Client: The target is a bacterial HNH nuclease domain-containing protein: MAVTHGHGNPSWTRDEVILALELYFECKGKIPGQSDPRVKALSELLRAFPHHSVAARKESFRNLDGVAFKFQNIRQVATGKGLGNVSRIDREVWDELGRDPARVNYLAGLIRANVEMAGRLSEESGADDVFLEGKIVTEVHVRRERDPKLRKRLVDKRRKDGGLSCDICRCTPPSKASQLHEAVYEVHHLVPLSAGQERATRLEDLALLCANCHRMLHRVIAQAKRWLSIEEAKITISESCVWRPNDVD

The starting minibinder is: MDYLKLSEMTPEMQAYYPLNMRVFREFLRRHGVSGKSPAEQAAFMDENKGALIKLYEAFEAAEEA

Here is the predicted structure of the unmutated complex.
Amino acid sequence: MAVTHGHGNPSWTRDEVILALELYFECKGKIPGQSDPRVKALSELLRAFPHHSVAARKESFRNLDGVAFKFQNIRQVATGKGLGNVSRIDREVWDELGRDPARVNYLAGLIRANVEMAGRLSEESGADDVFLEGKIVTEVHVRRERDPKLRKRLVDKRRKDGGLSCDICRCTPPSKASQLHEAVYEVHHLVPLSAGQERATRLEDLALLCANCHRMLHRVIAQAKRWLSIEEAKITISESCVWRPNDVD
Amino acid sequence: MDYLKLSEMTPEMQAYYPLNMRVFREFLRRHGVSGKSPAEQAAFMDENKGALIKLYEAFEAAEEA
């Protein structure tokens, strides 16, 4: 099987497909026109990715046409209608996430935050820049976030320390049914994946957030285009006027 | 490139495969690359996705009319 030697742009990674899938869901399955500002924004984000070497990229790399074509692939795998050579990664992402738009939104927020952090680390000329793979970022984060042993350890520790509460808003569950209490909370990693994917996750690296604050935190991180500490997030979430003026709702 | 084979497609995707092939064939004809190798044709399509989408939209509209 001959590999195309230097032809075409690099294949889409899992993280790149997840970003496109999020926009596909925002458009409710309709393919946005190339003049849609969200298509331009996605193209710019993908072109800023550290996932592919500059040498591997053609001038057309993730341009408006490339993004539009990926929407055709996604529509084809989702509905059967669409133009394109659907790749295995398109099918795998759809099979995993196509029925879970909320999770796609969450993962897309993490990807955006990690892209921004990776760019800052590279520009700061740190001695030990971390190599990033697109699928590695979300695959590693999914494993860490979905690690039932880490979740159990965090929940058990917090119950010993005085009970479950959200690290941002301090809410406790309104229900008296104690078996439902931990269902309110989600685990959030305080350390971006780009900073230490091989390092074992420690409990001090985790926050426990209610679903509302977790969802808001991801939105704020996506809007800020950088990772935020819990303290920065508290300030931003409590101060409604910190939203950027051009963040179209 | 790791594209899905026809046998790996869902029944819904397989139902639209003939339209896709008509679009690809016409695109290659219009741009004078029908006689090129499969690898050369794929490379050409990869670099001309905007025009390919426009052609598909025209075919799709005609099918729905």

Every structure and outcome here is a computed prediction, unconfirmed by experiment.

The first step is S7E/E64D. Binder S7 has no steady contact, and E64 grazes target K81. Does this make a better or worse binder?

Consultant: A better one, as predicted, and it becomes the current lead. D64 forms a salt bridge with target K81, while E7 stays uninvolved. The shorter acid may meet the lysine better, though neither mutation is tested alone.

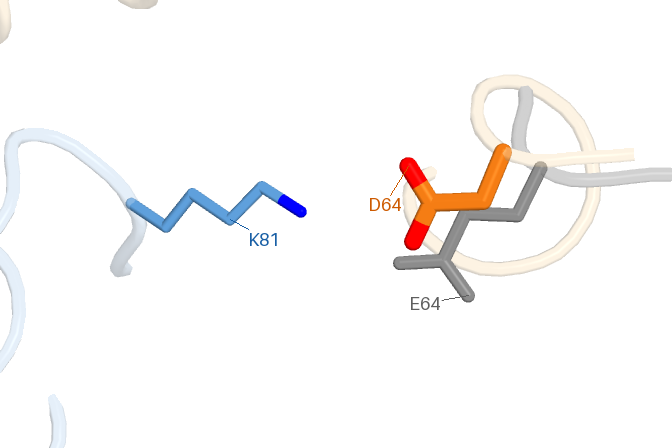
E64D beside target K81, with the old side chain gray, the new one orange and target residues blue. Each close-up shows one of several predicted models, with close polar atoms joined by dashes; the text goes by what most predictions agree on, which may be fewer bonds.

Client: Binder K49, in helix 2, rests against target D65 and F69. Is K49T going to bind worse?

Consultant: Yes, the prediction is worse. T49 keeps F69 but loses D65, and binder L52 slips off F69. Threonine probably lacks the reach and positive charge that suit this aspartate.

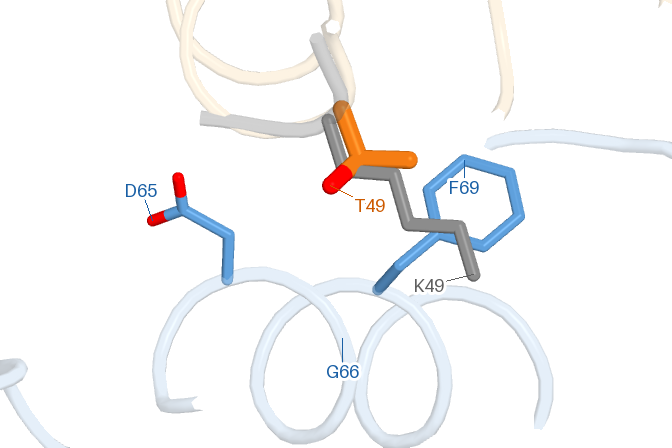
K49T with target D65, G66 and F69.

Client: In the binder's opening loop, D2 and L4 pair backbones with target R88 and V86, and L4 nestles against V86, R88 and R91. True or false: D2S/L4K would cost binding.

Consultant: True, the predicted loss is large, and no reliable placement emerges. Removing an acid and adding a lysine near two arginines may be electrostatically unfavorable.

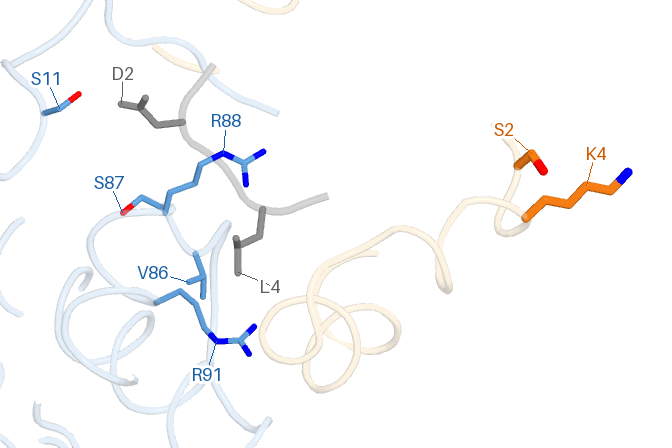
D2S/L4K, designs superimposed, with target S11, V86, S87, R88 and R91.

Client: Binder Y3 lies against target N85 and S87. Y56 touches target Q72, G82 and L83 and hydrogen-bonds to the G82 backbone. Which way would Y3F/Y56D move binding?

Consultant: Sharply downward in the prediction, leaving the arrangement uncertain. Losing the ring at 56 seems more drastic than losing a hydroxyl at 3, but the effects aren't separated.

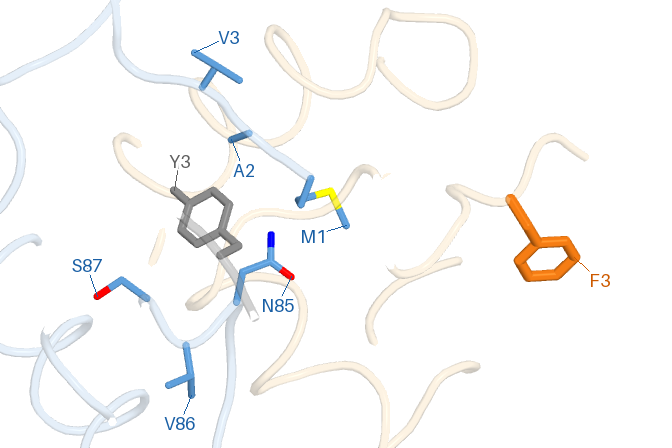
Y3F, designs superimposed, with nearby target residues including N85, V86 and S87.

Client: Binder E12, in helix 1, only brushes target T79 and G80. Is E12T better or worse?

Consultant: Far worse, as modelled, with no dependable docking. Such faint contacts don't explain that; threonine's branched side chain might unsettle the helix.

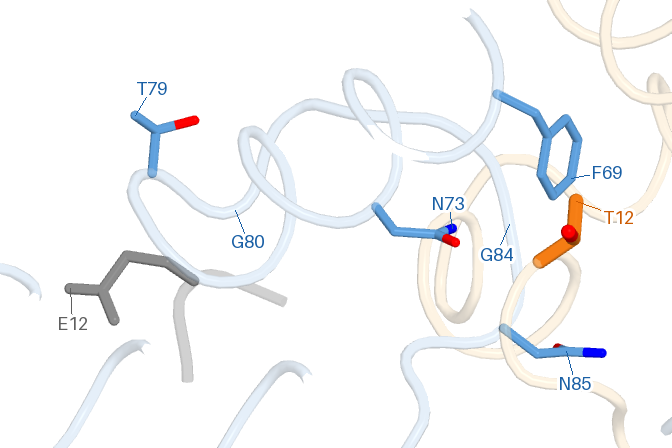
E12T, designs superimposed, with nearby target residues including T79 and G80.

Client: Binder Y16, in the same helix, leans on target G80 and K81. Will Y16N bind worse?

Consultant: No, it is predicted to bind better and joins S7E/E64D in the current lead. N16 still touches target G80 and hydrogen-bonds to the backbones of G80 and G82. Glycines leave their backbone accessible, which probably suits a small amide.

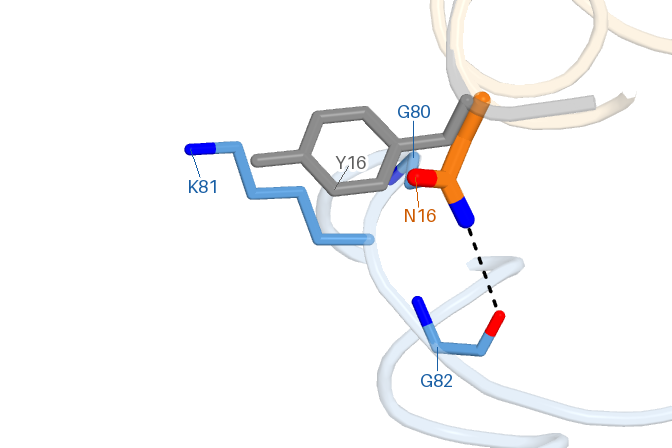
Y16N with target G80, K81 and G82.

Client: Binder D2 now holds target R88 by both backbone and salt bridge. N20 hydrogen-bonds to the target's G82 and G84 backbones and touches L83. True or false: D2W/N20Q would cost binding.

Consultant: True, a great deal by prediction. Q20 keeps those contacts and adds a hydrogen bond to target Q76. But W2 moves to target F69, binder Y3 leaves N85 and S87, and L4 loses its backbone bond to V86. The displaced loop is the likelier cause.

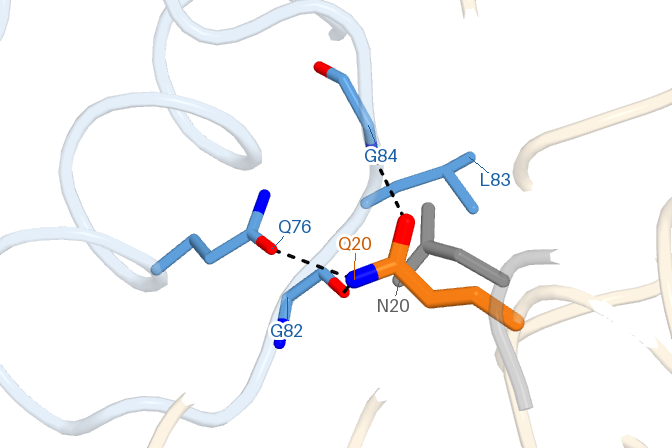
N20Q with target Q76, G82, L83 and G84.

Client: Binder T10, a loop residue, scarcely meets target R91. Which way would T10D move binding?

Consultant: Steeply downward in the model. D10 finds no lasting partner and the binder shifts, with its E8 losing a hydrogen bond to target R91 and its L52 leaving L83. Threonine may help shape the loop.

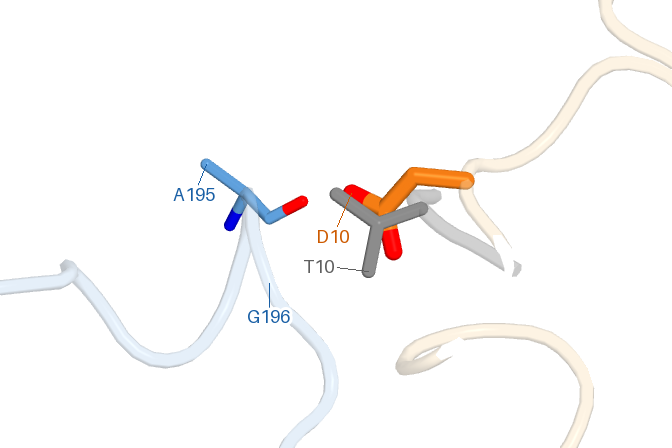
T10D, designs superimposed, with target A195 and G196.

Client: Back to binder L4, which sits against target V86, R88 and R91. Is L4H better or worse?

Consultant: Much worse, computationally. H4 makes no steady contact and the binder moves, losing D2's backbone bond and E8's salt bridge to target R88, plus Y3's contact with S87. Like lysine earlier, histidine is more polar than leucine, so this site probably wants a nonpolar anchor.

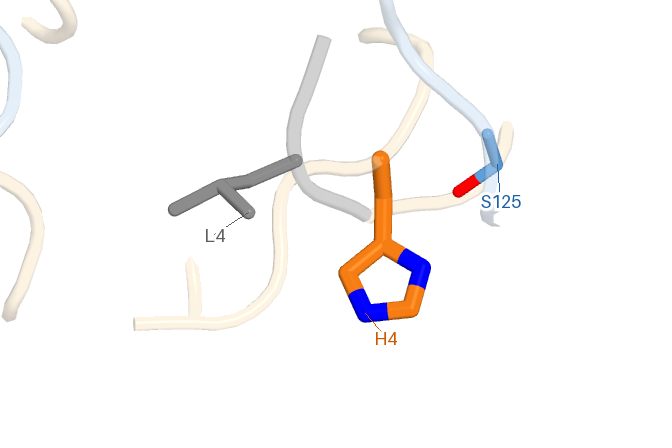
L4H, designs superimposed, with target S125.

Client: The binder's M1 skims target V3, T4 and S11. Is M1L going to bind worse?

Consultant: Yes, far worse by prediction. L1 has no stable contact, the binder repositions, and its E8, M13 and L52 lose contacts with target R91, Q76 and L83 respectively. Methionine's light contacts don't account for so much.

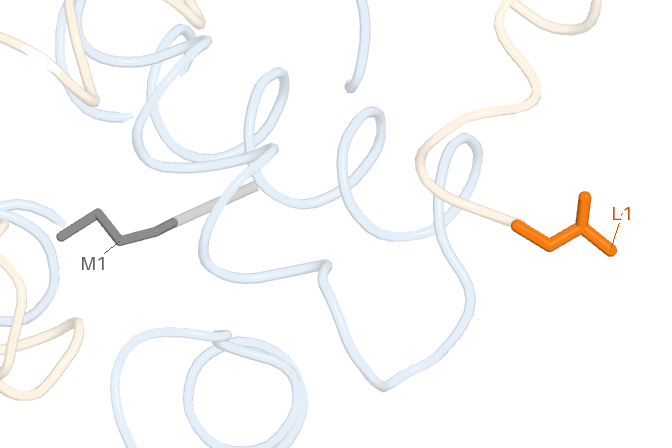
M1L, designs superimposed, with no target residue close enough to draw.

Client: Binder D2 grips target R88, while N20 bonds to the G82 and G84 backbones. True or false: D2E/N20D would cost binding.

Consultant: True, predicted binding falls. E2 keeps the backbone bond and gains a hydrogen bond to target S11, but loses the salt bridge. D20 trades its bond to target G82 for one to Q76, and binder F24 leaves L83. Either could matter: glutamate is longer, and aspartate lacks asparagine's hydrogen-bond donor.

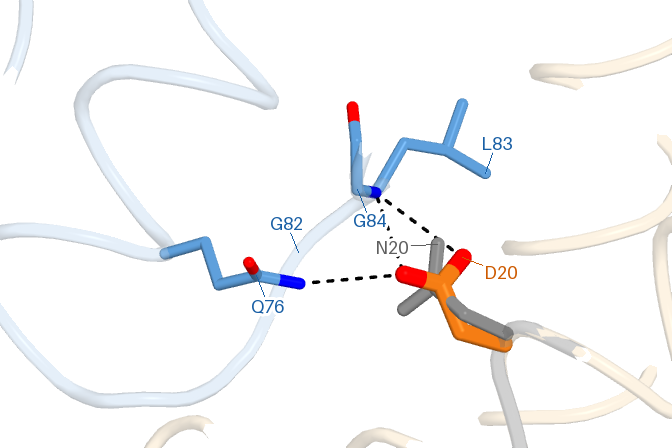
N20D with target Q76, G82, L83 and G84.

Client: In helix 2, binder M45 grazes target M1, and E47 hydrogen-bonds to target S60. Where would M45E/E47S take binding?

Consultant: A long way down, the model says. E45 only brushes target V3, T4 and F69, and S47 loses contact, although binder D46 takes over S60. That swap hardly explains the drop; methionine might also support the binder's fold.

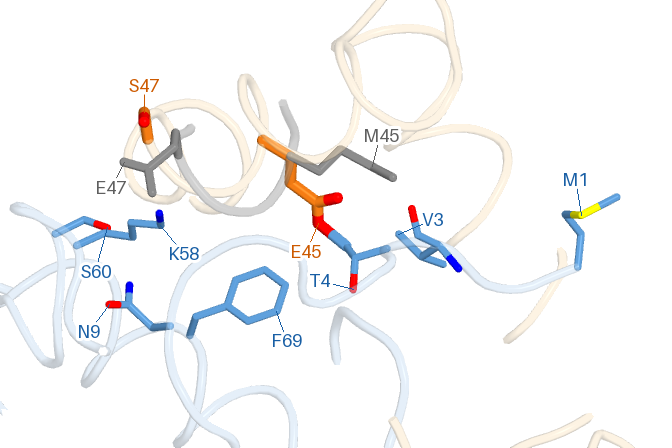
M45E/E47S with nearby target residues including M1, V3, T4, S60 and F69.

Client: Binder Y3 rests on target N85 and S87, and M13 on Q76, V77 and V86. Is Y3L/M13R better or worse?

Consultant: Much worse in the prediction, and it docks differently. L3 has no steady partner, while R13 bonds to the target's V130 backbone and forms a salt bridge with E133. Arginine may be ill suited to the original valine patch, though Y3L could contribute.

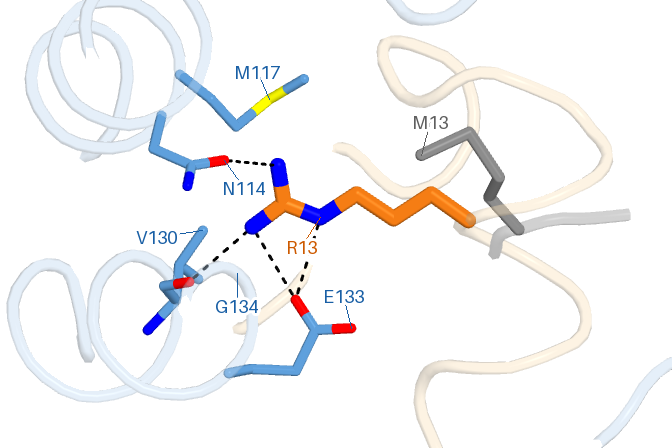
M13R, designs superimposed, with nearby target residues including V130 and E133.

Client: Binder L52 touches target F69 and L83. Will L52Q bind worse?

Consultant: No, about equally as modelled, so the current lead stands. Q52 keeps target F69, though both it and binder F24 lose L83. Glutamine's carbon chain apparently supplies enough packing.

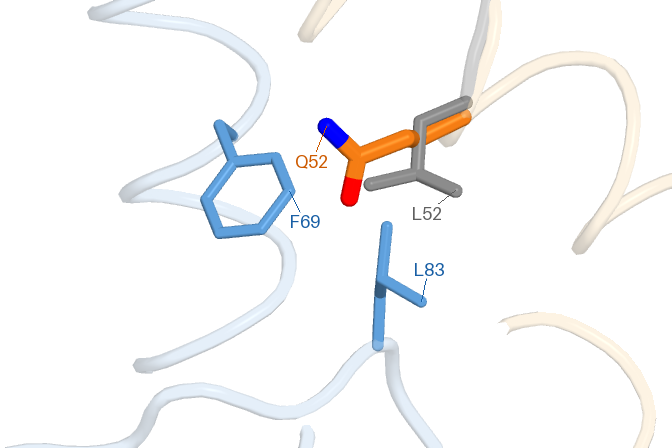
L52Q with target F69 and L83.

Client: Binder Y56 covers target G82 and L83 and bonds to the G82 backbone. True or false: Y56K would cost binding.

Consultant: True, and the computed loss is large. K56 keeps that bond and the L83 contact, but no longer packs against G82. Binder N20 loses its bond to target G84, while binder D46 and I53 pick up target N9 and Q72. Together with Y56D, this suggests the broad ring matters.

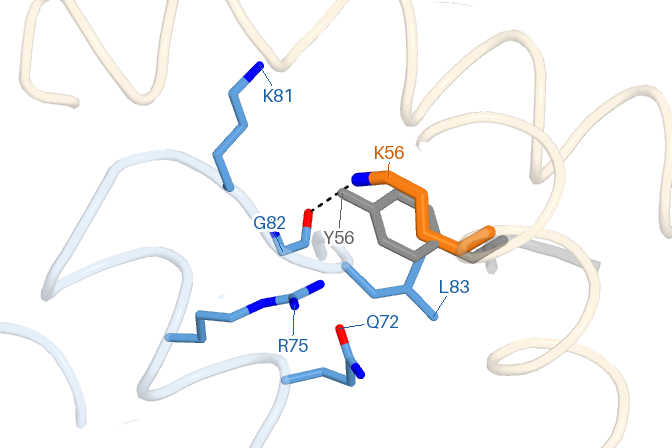
Y56K with target Q72, R75, K81, G82 and L83.

Client: Binder E12 skims target T79 and G80, and M13 meets Q76, V77 and V86. Which way would E12L/M13L move binding?

Consultant: Downward, by prediction. L12 remains marginal and L13 keeps only target Q76, although binder N16 gains a hydrogen bond there. Leucine probably cannot reach the valines as methionine does, but its effect isn't isolated.

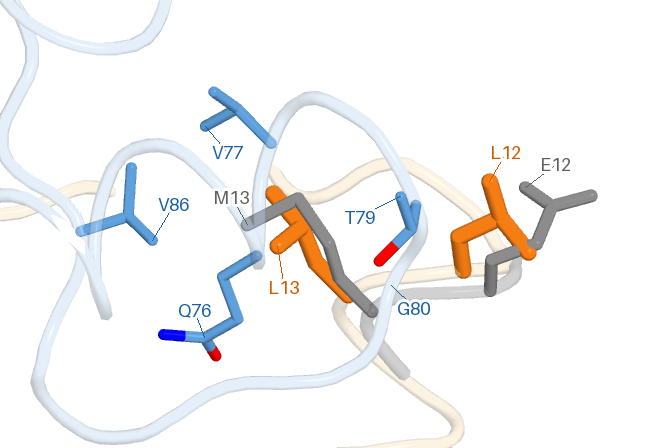
E12L/M13L with target Q76, V77, T79, G80 and V86.

Client: Which design is best overall?

Consultant: S7E/Y16N/E64D, predicted to bind far better than the start, with a confidently modelled interface: MDYLKLEEMTPEMQANYPLNMRVFREFLRRHGVSGKSPAEQAAFMDENKGALIKLYEAFEAAEDA

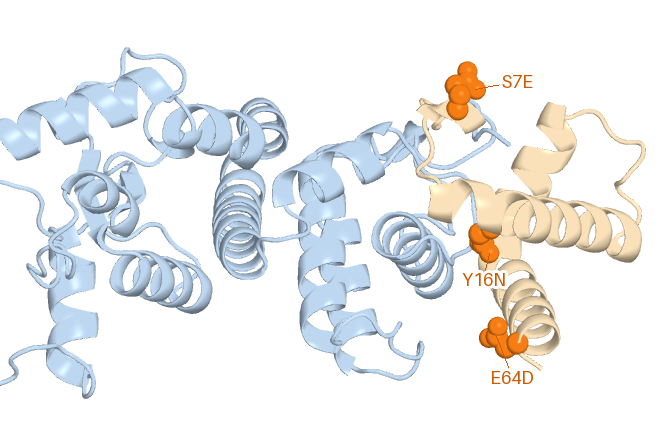
The final complex, target pale blue and binder pale orange, with mutated side chains as orange spheres.

Client: What does this target want from a binder?

Consultant: The predictions favor small amides at binder 16 and 20, bonding to the backbone of the target's G80–G84 loop, with tyrosine at 56 and phenylalanine at 24 against target L83.

Along target N85–R91, they favor the binder's original loop: acids at 2 and 8 for R88, tyrosine at 3, and nonpolar leucine at 4. Binder M13 reaches target V77 and V86. In helix 2, binder K49 spans target D65 and F69, I53 adds nonpolar packing, and E47 and E60 meet target S60 and R75. Binder position 52 tolerates glutamine.

The predictions argue against polar replacements at binder 4, shortening 49 to threonine, and charged residues at 56. Light contact doesn't make a position free to change, since M1L, T10D and E12T each bring a large predicted loss.